Nanobody variants against a baseplate assembly protein

Target, a baseplate assembly protein from Pseudomonadota (possibly a single domain of it): MTGLNPDTGRAIDPRSDEYVILSATDVLTTPIGSRVMLRAYGSHLSDLVDQPNTPITRQRLYGATALALLLWHRASRLKSVRLVGEGSSAELQLDLVRTDLPRPRALSMSLPLRAVATRH

Starting nanobody, numbered sequentially along the chain: QVQLVESGGGLVQPGGSLRLSCAASGFTFSNIIFAWFRQAPGKEREGVSWLSTSDGSTTYVDSVKDRFTISRHNANNTVYLQMNMLKPEDTAIYYCAAPLITRRGGTIYVNDYWGQGTQVTVSS

Co-folded model of the target and the binder:
């Protein structure tokens, strides 16, 4: 029992979609270097979200997302990513495939870029 | 097609050095992220070091920091992992990986490409 709902503190079923979304969110919103016991854990997204919205910055966001999940999120594989919205409403929309089940299953999630900035 | 080929593995004594190579073909080298992974017997595969080719940034897990150096050579589309001060716990199959990002319409697709691996053994 390693996952807790951050709003209620109750255990989340580790086989649920909610757990997979929370764990993927934790990987993406944790700045690399911020965990004492695992300093390489996380993503570079926090370094990128304050930069201008240019094609190069968007490509770096997509690459950082894909790398972090490849490195740290064994329950899923990233199939596609899109940046939608502007300014404070900007978010990444992710299509994942769960690989921790007997049959692979699609799972979509959204990650507001504001959530990445507030985790600094 | 997209291809990643590792080389440079072998048997080495503790304290020795090896340099691994990952030759890449079939995509634009300057716009991808390369990562080295390793898998020791009986353990899950783990990331070791990675490099963003867009800004040159490099990252290392704590267990290899200051002993391993990741670098790239754009002219021959090759990423290297210089491994110094090798320890028995570094024994593993080492893999090069790249999450290749392609755009089709408004959607960014991700495909993870892996080499076949190269064995590194640190033992007497």
């Amino acid at each position: 029992m390693t996952g807790l709902n951050p709003d209620t503190g109750r255990a989340i079923d580790p086989r649920s979609d909610e757990y997979v979304i929370l764990s993927a969110t934790d990987v993406l919103t944790t700045p690399i270097g911020s965990r004492v016991m695992l300093r390489a854990y996380g993503s570079h997204l926090s370094d990128l979200v304050d930069q201008p919205n240019t094609p190069i910055t968007r490509q770096r966001l997509y690459g950082a997302t894909a790398l972090a999940l490849l490195l740290w999120h064994r329950a899923s594989r990233l199939k596609s990513v899109r940046l939608v919205g502007e300014g404070s409403s900007a978010e990444l929309q992710l299509d994942l495939v769960r690989t921790d089940l007997p049959r692979p299953r699609a799972l979509s999630m959204s990650l507001p870029l504001r959530a990445v900035a507030t985790r600094h | 097609q997209v291809q990643l080929v590792e080389s440079g593995g072998g048997l080495v004594q503790p304290g020795g050095s090896l340099r691994l190579s990952c030759a890449a073909s079939g995509f634009t080298f300057s716009n991808i992220i390369f990562a080295w992974f390793r898998q020791a017997p009986g353990k899950e595969r783990e990331g070791v070091s990675w490099l963003s080719t867009s800004d040159g940034s490099t990252t290392y897990v704590d267990s290899v920091k200051d002993r391993f150096t990741i670098s790239r050579h754009n002219a021959n589309n090759t990423v290297y992992l210089q491994m110094n001060m090798l320890k028995p716990e570094d024994t593993a199959i080492y893999y090069c990986a790249a999450p290749l990002i392609t755009r089709r319409g408004g959607t960014i697709y991700v495909n993870d490409y892996w080499g076949q691996g190269t064995q590194v053994t640190v033992s007497s």

Every structure and binding outcome here came from a computed prediction, and none was measured.

1. Swapping isoleucine 108 to asparagine in CDR3 probably left the binder holding the target far less tightly. Ile108 had rested against target Tyr62 and Val81 and shared a backbone hydrogen bond with Val81, part of a strand. With Asn108, no reliable complex emerged, suggesting that a polar amide was a poor substitute for a hydrocarbon at this hydrophobic spot. The starting design was kept.

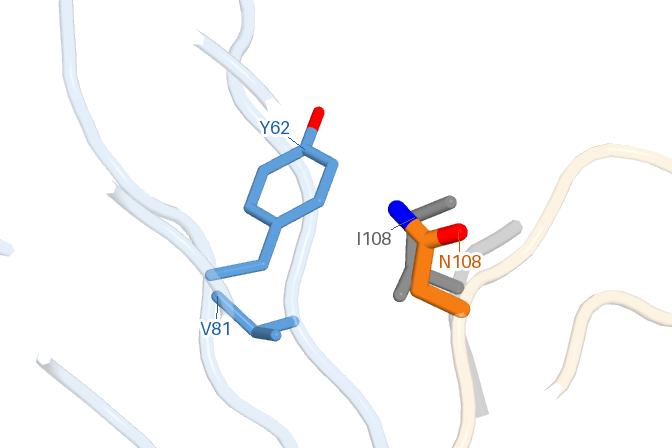
Isoleucine 108 to asparagine, with the old side chain in gray, the new one in orange, and target Tyr62 and Val81 in blue. In every panel, a dashed line is a polar contact in that particular model; the discussion ignores those that don't recur across predictions.

2. One swap was made in CDR2, serine 54 to threonine, and the predicted outcome was an improvement in binding. Both residues formed a backbone hydrogen bond to target Arg60. Threonine kept the hydroxyl and added a methyl group, but the contacts did not explain the gain. This variant became the best design so far.

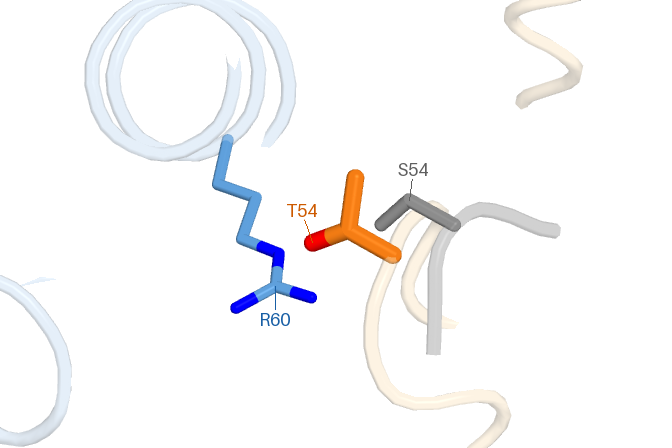
Serine 54 to threonine, beside target Arg60.

3. Given isoleucine 33 to valine in CDR1, plus alanine 97 to phenylalanine and proline 99 to alanine in CDR3, predicted binding dropped steeply. Along the target helix, Val33 kept Leu67 but traded Gly63 for Leu70, which Phe97 also pressed against. Pro99 had covered target Ala66 and Leu70, whereas Ala99 only grazed Arg77. The binder shifted, gaining some contacts and losing others, including the backbone hydrogen bond from its Arg45 to target Arg74. No single swap could be blamed, and none was kept.

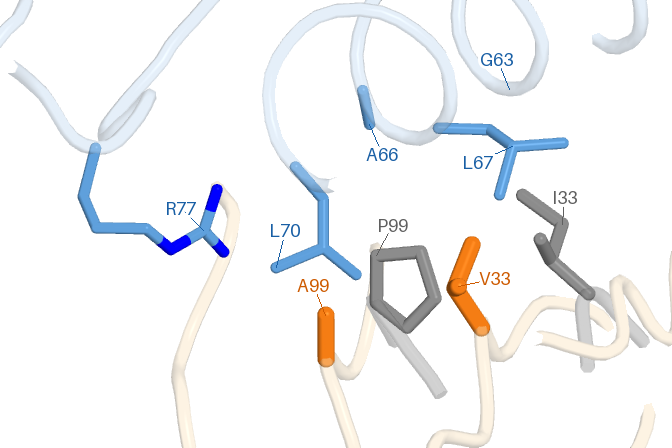
Isoleucine 33 to valine and proline 99 to alanine, with target Gly63, Ala66, Leu67, Leu70 and Arg77.

4. The modelled affinity with proline 99 to threonine alone trailed far behind that of the best design so far. The proline ring had lain against target Ala66 and Leu70, and the variant could not be placed with confidence. Proline may have both supplied a nonpolar surface and held CDR3 in shape. Pro99 stayed.

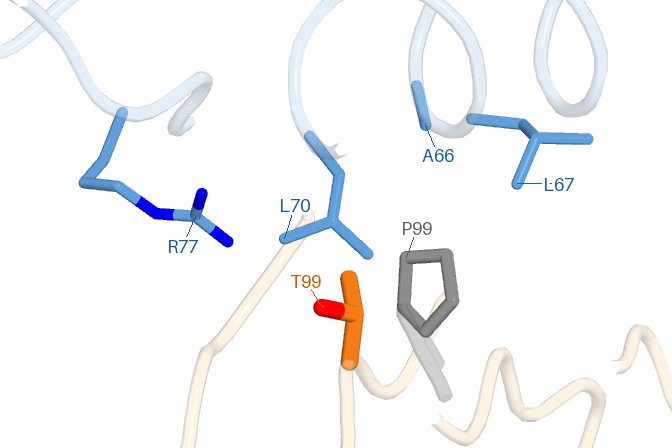
Proline 99 to threonine, with target Ala66, Leu67, Leu70 and Arg77.

5. Together, asparagine 31 to threonine in CDR1, threonine 59 to serine in CDR2 and alanine 97 to isoleucine in CDR3 were predicted to loosen binding greatly. Binder position 31 lost a faint contact with target Gln59, and binder position 59, now a methyl group smaller, lost its hold on target Ala40. Ile97, like alanine, only brushed target Leu70. Binder Asp112 also left Leu70 for a salt bridge with target Arg77. The effects could not be separated, and all three swaps were dropped.

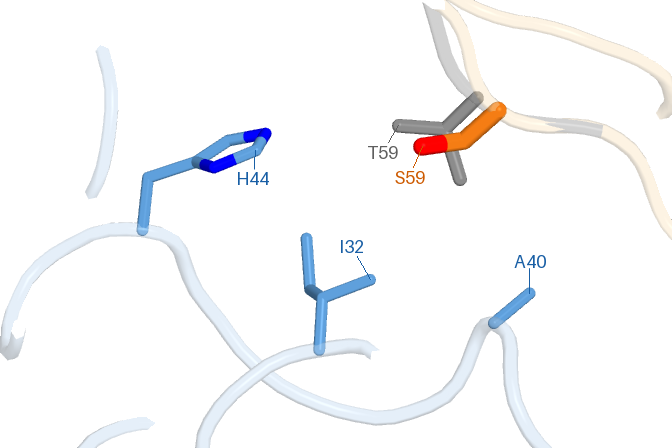
Threonine 59 to serine, with target Ile32, Ala40 and His44.

6. Three swaps were made: alanine 35 to valine in CDR1, and isoleucine 101 to phenylalanine and glycine 106 to glutamine in CDR3. Computed binding improved. Val35 added target Leu70 to light contacts with Leu67 and Leu71. Phe101 leaned on target Ala66, whereas isoleucine had met Tyr62, and Gln106 skimmed target Tyr62 and Val81 as well as Arg82. Elsewhere, binder Trp50 lost target Trp72, binder Pro99 lost Ala66, and binder Asp112 exchanged Leu70 for a salt bridge with Arg77. The larger side chains may have filled the interface better, though none could be credited alone. All three were carried forward.

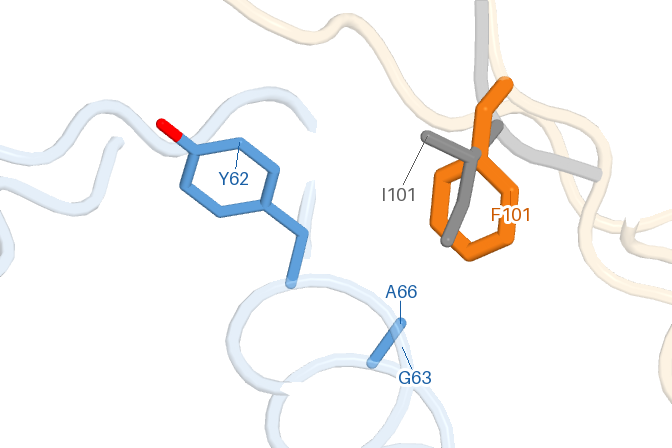
Isoleucine 101 to phenylalanine, with target Tyr62, Gly63 and Ala66.

7. With valine 35 to alanine, phenylalanine 101 to valine and tyrosine 109 to arginine, expected binding fell sharply. Of the three target leucines, Ala35 reached only Leu71, and Val101 made just glancing contact with target Tyr62 and Ala66. In CDR3, Tyr109 had sat against target Ser80, while Arg109 merely brushed Lys79, a residue of like charge. The binder also shifted. Lost packing across these sites was a plausible cause, and the variant was set aside.

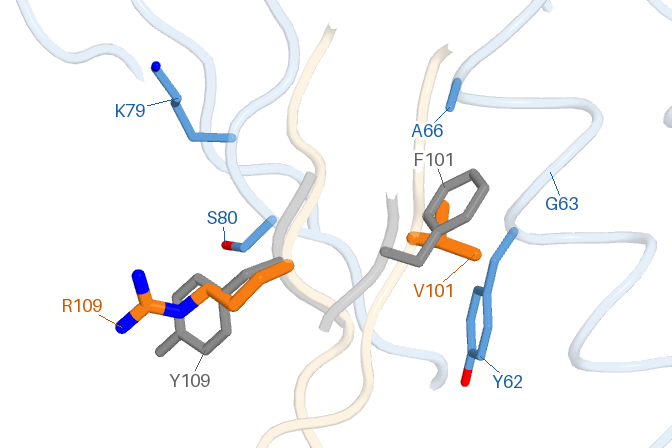
Phenylalanine 101 to valine and tyrosine 109 to arginine, with target Tyr62, Gly63, Ala66, Lys79 and Ser80.

8. The predicted affinity with asparagine 31 to proline roughly equalled that of the best design so far. A marginal contact with target Gln59 disappeared, as did the salt bridge between binder Asp112 and target Arg77, so neither seemed to contribute much. Asn31 was retained.

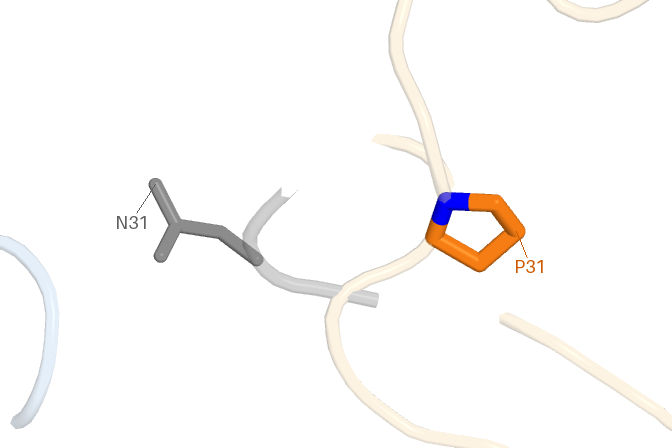
Asparagine 31 to proline, with the old binder laid onto the new pose and no target residue near enough to draw.

9. Swapping tryptophan 50 to phenylalanine in CDR2, with glutamine 106 to lysine and threonine 107 to tryptophan in CDR3, left modelled binding much weaker. No dependable pose was found. Trp50 had spanned target Ala40, Leu67 and Leu71, while the other two residues had lightly touched the target strand around Val81 and Arg82. A smaller ring, a positive charge near Arg82 or added bulk beside the strand could each have hurt. None was kept.

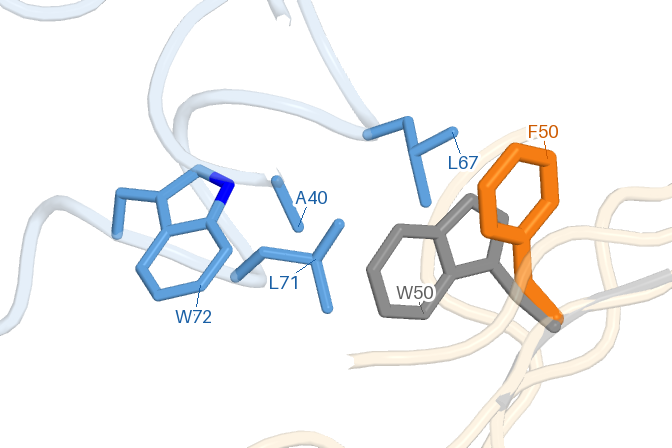
Tryptophan 50 to phenylalanine, laid onto the earlier design's pose, with target Ala40, Leu67, Leu71 and Trp72.

10. A swap was made in CDR3, arginine 103 to lysine, and the computed outcome was essentially no change. Arg103 had scarcely reached target Tyr62, and Lys103 made no lasting contact. Exchanging positive side chains at the rim of the interface apparently mattered little. Arg103 stayed.

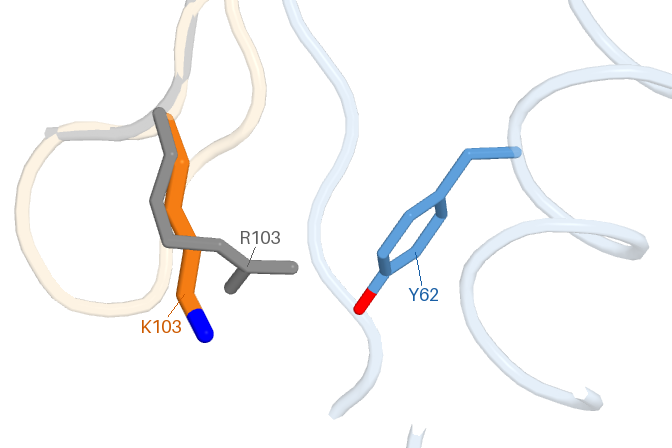
Arginine 103 to lysine, near target Tyr62.

11. Given valine 35 to alanine, leucine 100 to glutamine and phenylalanine 101 to isoleucine, predicted binding dropped heavily. The variant had no trustworthy pose. Val35 had lain near the target's helical leucines and Phe101 against its Ala66, while Leu100 in CDR3 had no stable target contact. As in variant 7, removing Val35 and Phe101 accompanied a large loss, hinting that one or both mattered, although a third swap clouded each case. The variant was discarded.

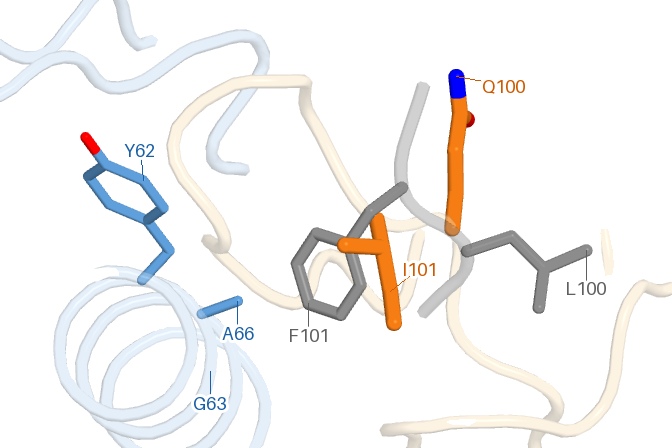
Phenylalanine 101 to isoleucine and leucine 100 to glutamine, laid onto the earlier design's pose, with target Tyr62, Gly63 and Ala66.

12. The modelled affinity conferred by aspartate 112 to isoleucine in CDR3 exceeded that of the best design so far. The salt bridge to target Arg77 gave way to nonpolar contact with Leu70. Binder Phe101 also gained target Tyr62, and binder Thr107 settled against target Arg82. Covering the leucine was probably worth more than the charge pair, since charged groups pay a price for shedding water. Ile112 was carried forward.

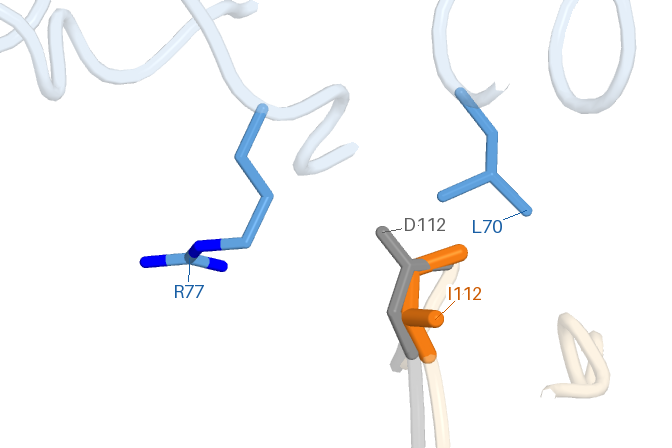
Aspartate 112 to isoleucine, with target Leu70 and Arg77.

13. Swapping valine 35 to methionine was predicted to leave the binder far less tightly bound. Valine had only grazed target Leu67, Leu70 and Leu71, whereas methionine pressed on Leu67 and Leu70. These closer contacts did not explain the loss, though the longer, more flexible side chain may have crowded a small space. Val35 stayed.

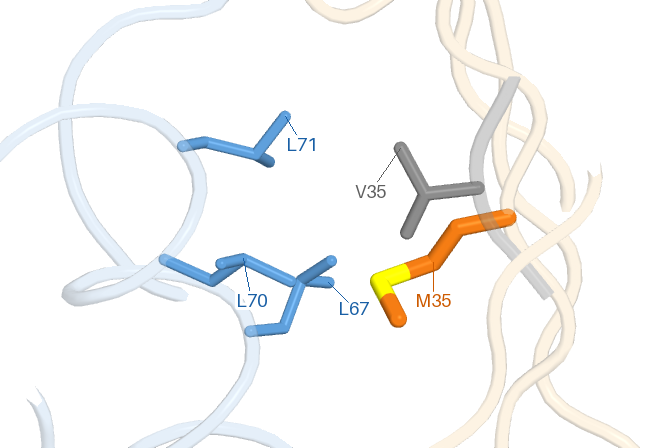
Valine 35 to methionine, with target Leu67, Leu70 and Leu71.

14. The next swap was valine 110 to isoleucine in CDR3, and expected binding was about unchanged. Ile110 kept the contact with target Leu78 and the backbone hydrogen bond with Lys79, and also reached Ala66 and Ser80. The extra carbon seemed to fit without benefit, and Val110 was retained.

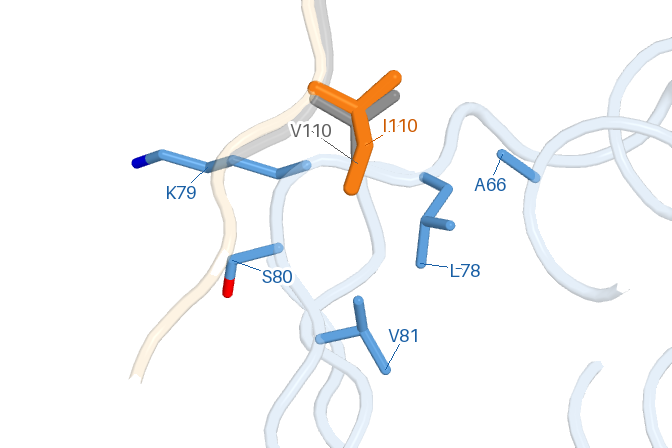
Valine 110 to isoleucine, with target Ala66, Leu78, Lys79, Ser80 and Val81.

15. With isoleucine 108 to leucine, computed binding dropped. Leu108 preserved the contact with target Tyr62 and the backbone hydrogen bond with Val81, but no longer nestled against that valine. Binder Thr107 also lost its packing against target Arg82. Since these side chains are isomers, shape appeared to matter here along with hydrophobicity. Ile108 stayed.

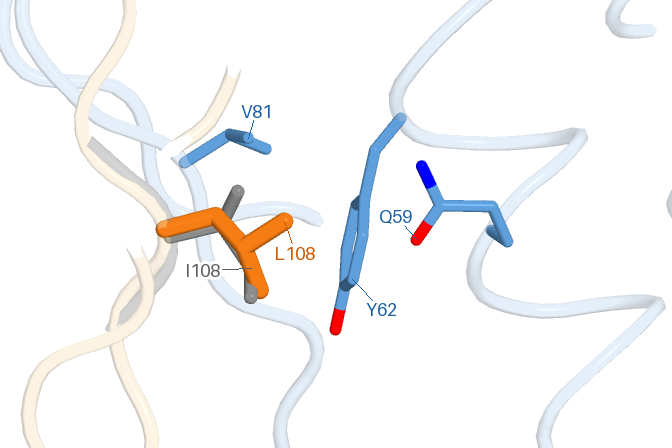
Isoleucine 108 to leucine, with target Gln59, Tyr62 and Val81.

16. The predicted affinity with phenylalanine 29 to serine and serine 30 to glycine in CDR1, plus valine 110 to isoleucine, about matched that of the best design so far. Neither CDR1 position engaged the target steadily, before or after. Ile110 repeated its contacts from variant 14, while binder Phe101 and Thr107 lost their hold on target Tyr62 and Arg82, respectively. The swaps appeared tolerated but were not adopted.

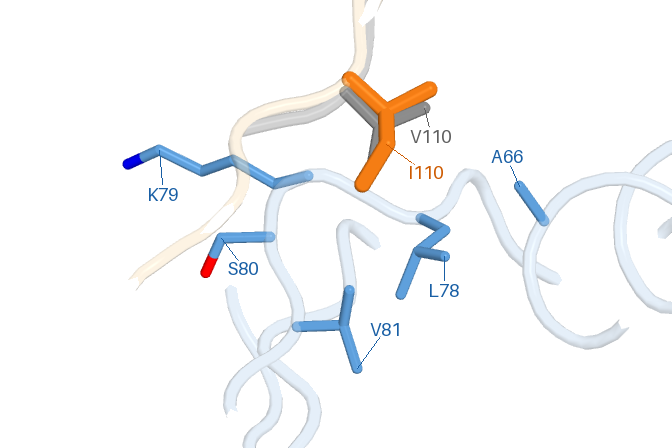
Valine 110 to isoleucine in this variant, beside target Ala66 and Leu78 through Val81.

The best design overall was variant 12, which differed from the start by Val35, Thr54, Phe101, Gln106 and Ile112. Its interface was confidently modelled, and it was predicted to bind far better than the starting nanobody.

Final sequence: QVQLVESGGGLVQPGGSLRLSCAASGFTFSNIIFVWFRQAPGKEREGVSWLSTTDGSTTYVDSVKDRFTISRHNANNTVYLQMNMLKPEDTAIYYCAAPLFTRRGQTIYVNIYWGQGTQVTVSS

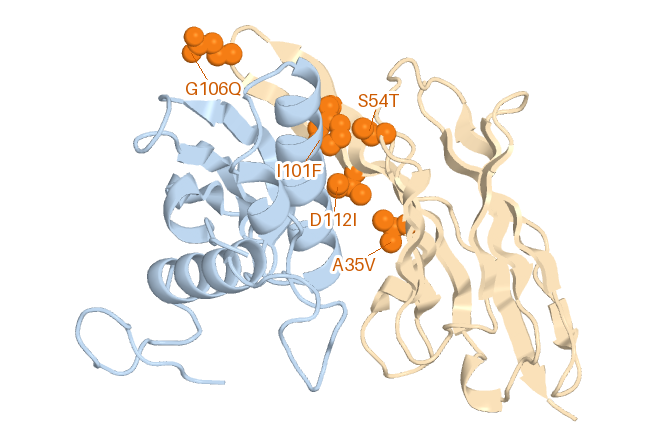
The final complex, with the target in pale blue, the binder in pale orange and the side chains that differ from the start as orange spheres.

The predictions favored a binder that covered the target helix from Tyr62 to Leu71 with nonpolar side chains. Binder Ile33, Phe37, Trp50, Phe101, Ile112 and Trp114 provided that cover, with a hydrophobe preferred over an acid at 112. They also favored pairing CDR3 with the target strand: binder Ile108 and Val110 formed backbone hydrogen bonds with target Val81 and Lys79, supported by contacts from binder Thr107 and Tyr109. Binder framework residues Glu44 and Arg45 held target Arg74, though neither was varied.

Among the binder residues tried, the predictions preferred isoleucine at 108, proline at 99, threonine at 54, a compact valine at 35, and either valine or isoleucine at 110. They argued against asparagine or leucine at 108, threonine at 99 and methionine at 35, and, less certainly because other swaps came along, against shrinking Trp50 or Phe101.